Mutating a nanobody against a bacterial DUF5678 domain

Covering a greasy patch of protein is harder when polar groups run through it, because each one stripped of water needs a new partner. This site on a bacterial DUF5678 domain-containing protein posed that problem, mixing leucine and aromatic side chains with aspartates, lysines and exposed backbone. All structures here, and all reported gains, losses and ties in affinity, were computational estimates rather than measurements.

Target sequence: MQTMSMSSDFDLTAFAEKAERIYAERYKADFEKLYHGKIVAIEPESGECFLGDSKMAAAISAKKRFPGGVFHFIRVGHQAMYKRR

Starting nanobody: QVQLQESGGGLVQTGGSLRLSCKASGRTFSIDRMAWSRQAPGKQREFVASIDWSDGKTYYSGSVKGRFTVSRDNAKETVYLQMNDLKPEDSAVYYCAAYLRYRGSGGFHVYPYWGRGTQVTVSS

In silico complex, binder last:
Amino acid sequence: MQTMSMSSDFDLTAFAEKAERIYAERYKADFEKLYHGKIVAIEPESGECFLGDSKMAAAISAKKRFPGGVFHFIRVGHQAMYKRR
Amino acid sequence: QVQLQESGGGLVQTGGSLRLSCKASGRTFSIDRMAWSRQAPGKQREFVASIDWSDGKTYYSGSVKGRFTVSRDNAKETVYLQMNDLKPEDSAVYYCAAYLRYRGSGGFHVYPYWGRGTQVTVSS
């Protein structure tokens, strides 16, 4: 059984897509009403997220919970220029 | 450390009413706001209602506005959702959310917590 041996290209793409699905399914509807403009750090393996005023603030919170973790960052709200991670 | 305890779900006829409650228990944190969301099978989770803890300001989704009322009891750290004129499309698992504020470096920090949910089923 192998959980972490996938190619780096596949892992990075799958990681970001999973994080975006989790955000859309669990958090986006609430956060856009309640926390517009905040930064969300998402840990896709657990599905947990962390809100802050900045990427740094969200990352600090995320790192305390998941030291050494890798996170995906989303700004709450519509971004006219948002196209890639 | 933080526990969210939802109650009040069940089976009700179309046009009926239910009142949900959710108590946040635990210590060492401030509540920024509490909220309700719901998820029906095969559908995305949707926002239902929220209440700001400091001033009691409320927000509602369009689908429930006028039928549902969110309220709070600050002393009991409890949020309520009064659901009137229920329709079959209101059937879902209803989740309580607490947005807890902590002091930390970098300013604003809010950690969302979700309850386990309570089933509401509205029969025709």

Numbering runs sequentially along each chain, without an antibody scheme. Every mutation was made in the binder, on the best design so far, called the current lead.

Round 1 tried V110L in CDR3. The valine had packed against target Y35 and L51 and made a backbone hydrogen bond with L51. Scored against the target, the variant gave a predicted loss in affinity. It had no reliable pose, so the cause was unclear; leucine's shape may have fitted poorly.

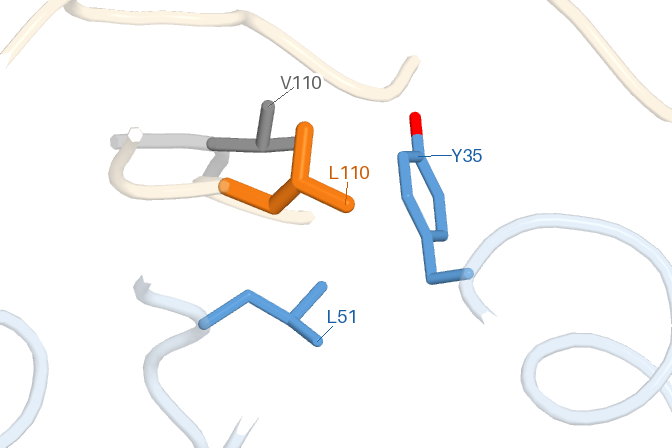
V110L laid onto the earlier pose near target Y35 and L51, with the old side chain gray, the new one orange and target residues blue. Only one of the repeated predictions is pictured each time, with dashes for its possible hydrogen bonds; the discussion ignores those that don't recur across predictions.

Round 2 made R33W in CDR1, where arginine had lain against target L34 and Y35 and hydrogen-bonded to the L34 backbone. The mutation lowered predicted affinity. No dependable pose emerged, perhaps because a rigid indole could not follow the path of a flexible chain.

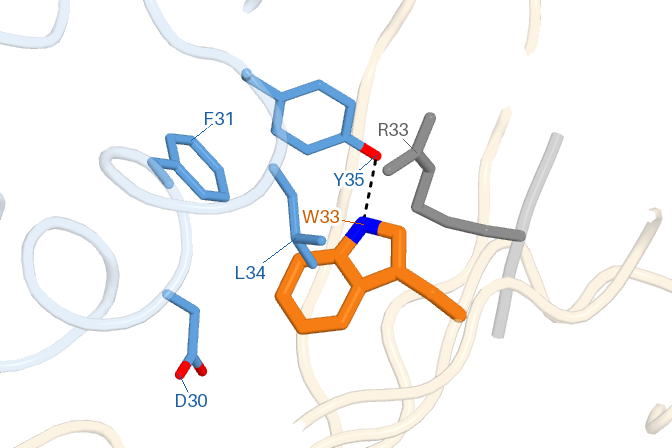
R33W with target D30, F31, L34 and Y35.

Round 3 combined Y99A and Y111T in CDR3. Y99 had hydrogen-bonded to target D30 and packed against F31, L34 and Y35, while Y111 had no stable contact. Judged against the current lead, the pair diminished predicted binding. The pose was uncertain. Losing the Y99 ring was the likelier cause, though neither mutation was isolated.

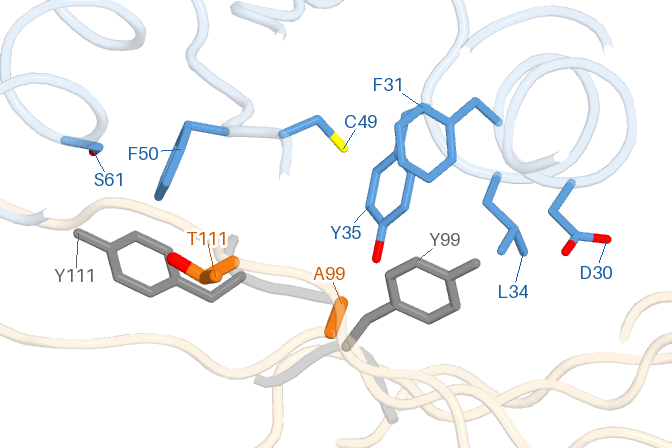
Y99A and Y111T with target D30, F31, L34, Y35, C49, F50 and S61.

Round 4 tested H109W in CDR3, replacing a histidine that touched target A57 and hydrogen-bonded to S61. Modelled binding deteriorated. The variant could not be placed with confidence, and the larger ring may have been unable to reproduce histidine's polar contact.

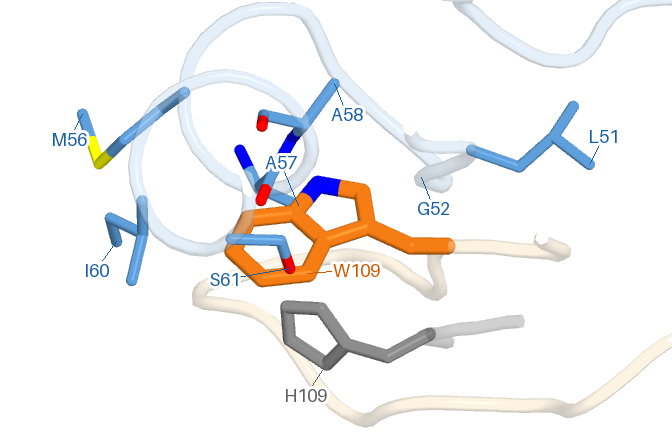
H109W laid onto the earlier pose near target L51, G52, M56, A57, A58, I60 and S61.

Round 5 paired R33K with G106S in CDR3. R33 had contacted target L34 and Y35, and G106 had only grazed D53 and A57. The computed verdict was an improvement, and the pair became the current lead. Lysine kept the packing without arginine's backbone hydrogen bond, and serine made no lasting contact. These contacts did not explain the gain, and neither mutation could take sole credit.

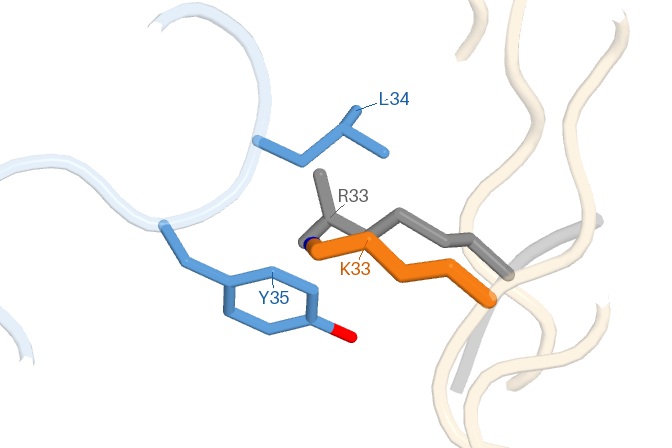
R33K with target L34 and Y35.

Round 6 introduced Y99D and Y111L. Y99 had rested on target F31, L34 and Y35, and Y111 on target F50. In comparison to the current lead, this binder showed a large predicted loss of affinity. It had no trustworthy pose. A carboxylate among hydrophobic residues and near target D30 was plausibly costly, though Y111L may have contributed.

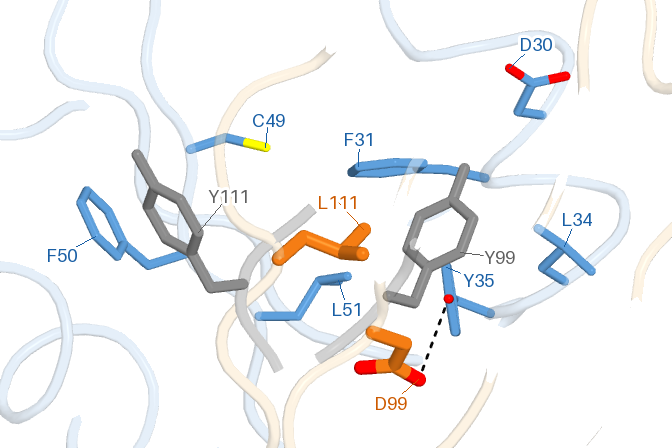
Y99D and Y111L with target D30, F31, L34, Y35, C49, F50 and L51.

Round 7 made S50A in CDR2, where serine had just brushed target L34. The variant scored a predicted gain in affinity and was carried forward. Alanine packed against L34, as did binder Y59, while binder F108 and P112 lost contact with target G52 and F31, respectively. Removing a hydroxyl probably gave the leucine a more compatible neighbor.

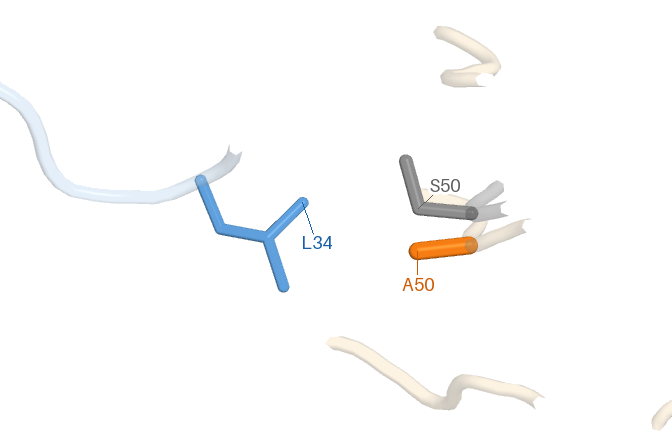
S50A with target L34.

Round 8 combined K33N with Y102I in CDR3. Binder K33 had packed against target L34 and Y35; Y102 had no regular partner. Together they lowered predicted affinity. Asparagine kept L34 and hydrogen-bonded to Y35, and I102 made no stable contact. Binder Y99 gained packing on target D30, but framework F47 lost L34. The shorter side chain at 33 may have covered the patch less well, although Y102I could not be excluded.

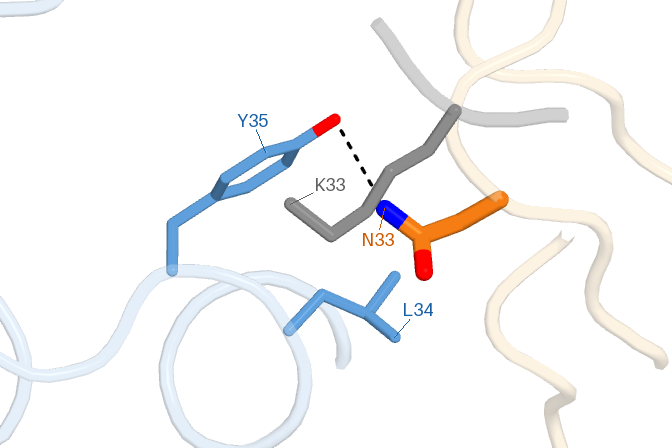
K33N with target L34 and Y35.

Round 9 tried Y99I, replacing the tyrosine that contacted target D30, F31, L34 and Y35. Against the current lead, it conferred weaker predicted binding. Isoleucine reached only Y35, though framework W114 picked up target D30. Hydrophobicity alone apparently could not replace a broad ring.

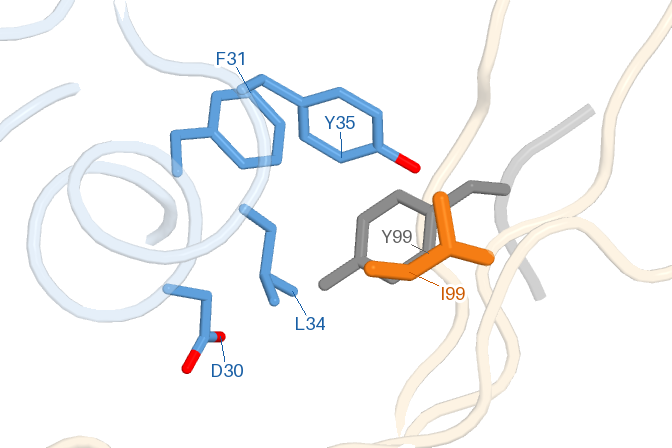
Y99I with target D30, F31, L34 and Y35.

Round 10 joined K33R and Y99A. Both old residues had packed against target L34 and Y35, with Y99 also contacting D30 and F31. Modelled binding deteriorated sharply, and no reliable pose remained. This fitted a need for the ring at 99, but the return to arginine was not tested separately.

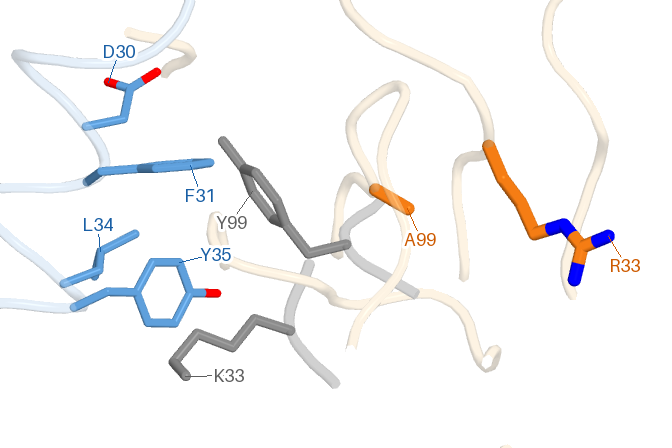
Y99A and K33R with target D30, F31, L34 and Y35.

Round 11 made G107T and F108L in CDR3. G107 had lightly touched target L51, A57 and S61; F108 had packed against Y35 and L51 and bonded to the L51 backbone. The computed result was no real departure from the current lead, which was kept. Threonine skimmed target D53 and A57, while leucine packed against Y35 and K38 and hydrogen-bonded through its backbone to D53. The loop seemed to have traded comparable contacts.

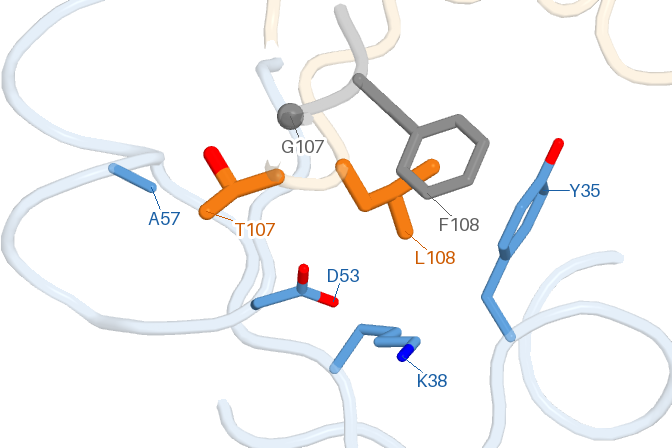
F108L and G107T with target Y35, K38, D53 and A57, the old binder laid onto the new pose.

Round 12 tested F108Y and Y111W. F108 had contacted target Y35 and L51, and Y111 had leaned on E48. This binder showed essentially no change in predicted affinity and was not adopted. Y108 only grazed target L51 and G52, and W111 packed against target F50. Either side-chain packing at 108 mattered little or the changes offset each other.

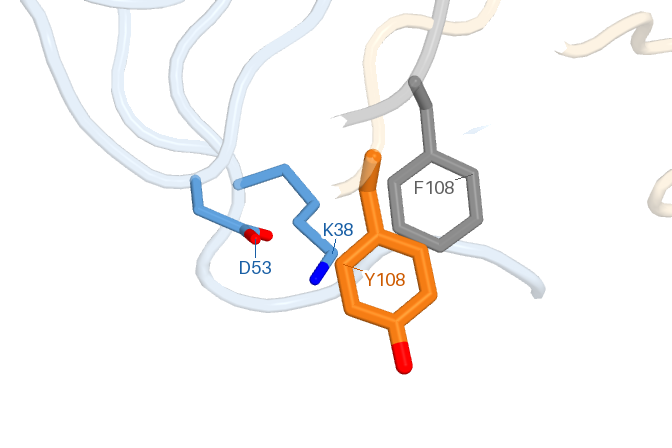
F108Y with target K38 and D53, the old binder laid onto the new pose.

Round 13 made Y99F, removing the hydroxyl from a residue that hydrogen-bonded to target D30 and packed against F31, L34 and Y35. The variant scored about the same in predicted affinity, so tyrosine stayed. Phenylalanine packed against all of those residues, suggesting that the ring mattered more than the hydrogen bond.

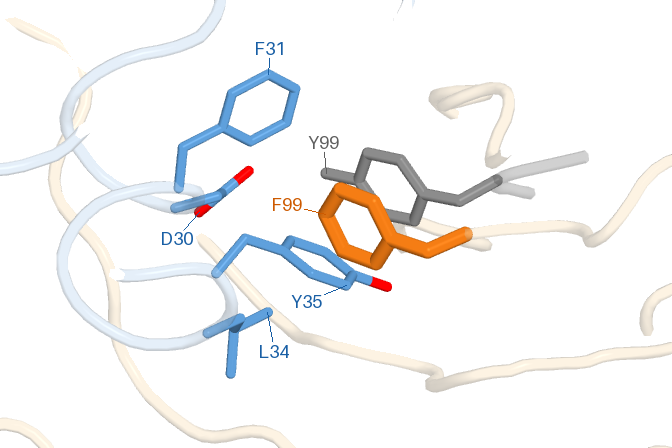
Y99F with target D30, F31, L34 and Y35.

Round 14 tried K33V, where the binder's lysine had spanned target L34 and Y35. It lowered predicted affinity. Valine touched only L34, binder F47 and A50 lost that leucine, and Y99 lost target Y35 while gaining packing on D30. A short, branched side chain seemed to unsettle the whole cluster.

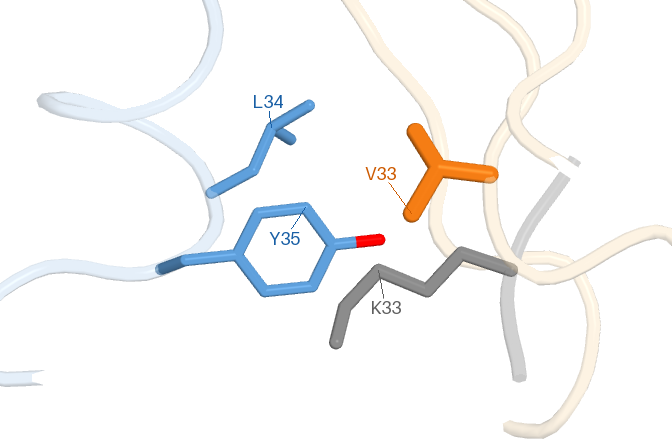
K33V with target L34 and Y35.

Round 15 made V110Y. Valine had packed against target F31, Y35 and L51, with a backbone bond to C49. The mutation greatly improved predicted binding and gave a new current lead. The pose shifted: tyrosine packed against target Y35, K38, L51, G52 and D53, paired its backbone with L51 and hydrogen-bonded to D53. Binder S106 now met target M56 and A57 and bonded through its backbone to S54. A flat ring with a polar tip probably suited this mixed surface in a way that leucine had not.

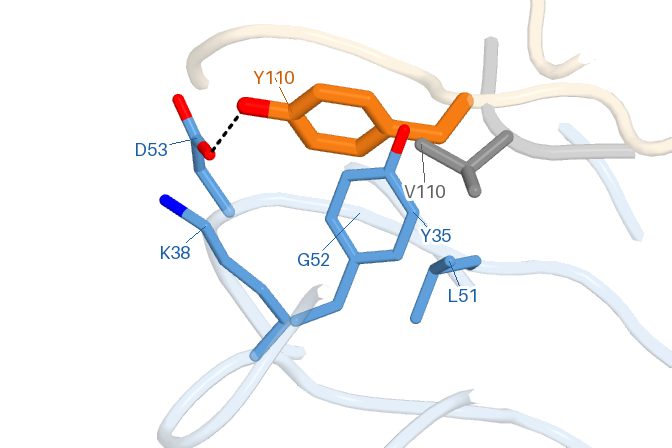
V110Y with target Y35, K38, L51, G52 and D53, the old binder laid onto the new pose.

Round 16 tested A50I, replacing the alanine against target L34. Modelled binding fell steeply versus the current lead. With no credible pose, the cause was uncertain, but the space probably could not hold much more than a methyl group.

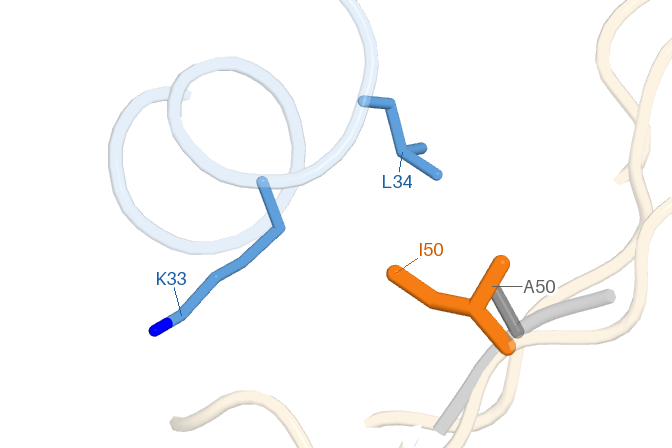
A50I with target K33 and L34.

Round 17 made A35L in CDR1, where the binder's alanine had only just reached target L34. The computed outcome was a large decline. Leucine did pack against L34, but binder Y99 lost that contact and Y110 lost its packing on target D53. The added bulk apparently displaced more useful contacts.

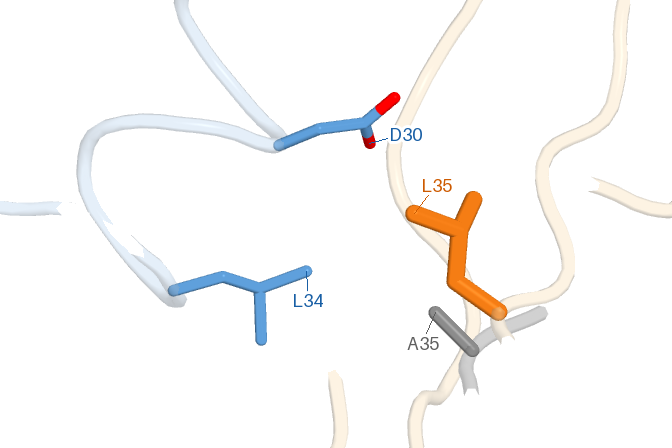
A35L with target D30 and L34.

Round 18 tried H109F. Histidine had packed against target A57 and I60 and hydrogen-bonded to S61 and the A57 backbone. This binder showed a predicted loss of affinity. Phenylalanine merely rested on S61, binder S106 lost A57, and binder Y111 lost its hydrogen bond to S61. Together with H109W, this suggested a need for histidine's small, polar ring.

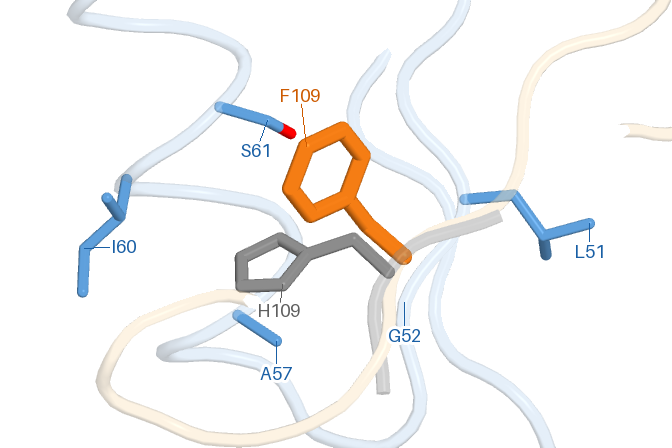
H109F with target L51, G52, A57, I60 and S61.

Round 19 made F108V. Phenylalanine had packed against target D53 and hydrogen-bonded to it through the backbone. The variant scored a predicted gain in affinity and was kept. Valine preserved those contacts, while binder S106 lost target A57, and binder Y110 and Y111 lost hydrogen bonds to target D53 and S61, respectively. The contacts did not account for the gain, though valine may have favored a suitable backbone shape.

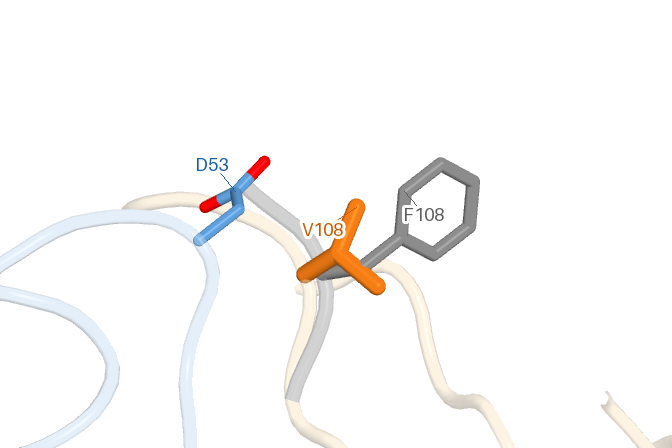
F108V with target D53.

The best design carried R33K, S50A, G106S, F108V and V110Y. It had a confidently modelled interface and was predicted to bind far better than the start.

Final nanobody: QVQLQESGGGLVQTGGSLRLSCKASGRTFSIDKMAWSRQAPGKQREFVAAIDWSDGKTYYSGSVKGRFTVSRDNAKETVYLQMNDLKPEDSAVYYCAAYLRYRGSSGVHYYPYWGRGTQVTVSS

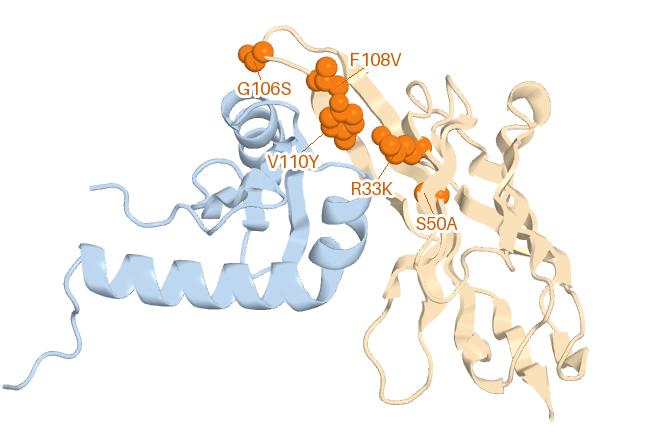
The final complex, with the target pale blue, the binder pale orange and side chains that differ from the start as orange spheres.

The predictions favored a close-fitting cover over target L34 and Y35: an aromatic ring at binder position 99, a long, flexible side chain such as lysine at 33, and small alanines at 35 and 50. Binder D32, F47 and Y59 completed that cover, and W114 met target Y27, though none of these was varied. Along target L51 to S61, the predictions favored tyrosine at binder 110, histidine at 109 and backbone hydrogen bonds from 106 and 108, with valine preferred to phenylalanine at 108. They argued against bulky replacements at 35 and 50, short side chains or tryptophan at 33, nonaromatic residues at 99 and larger rings at 109.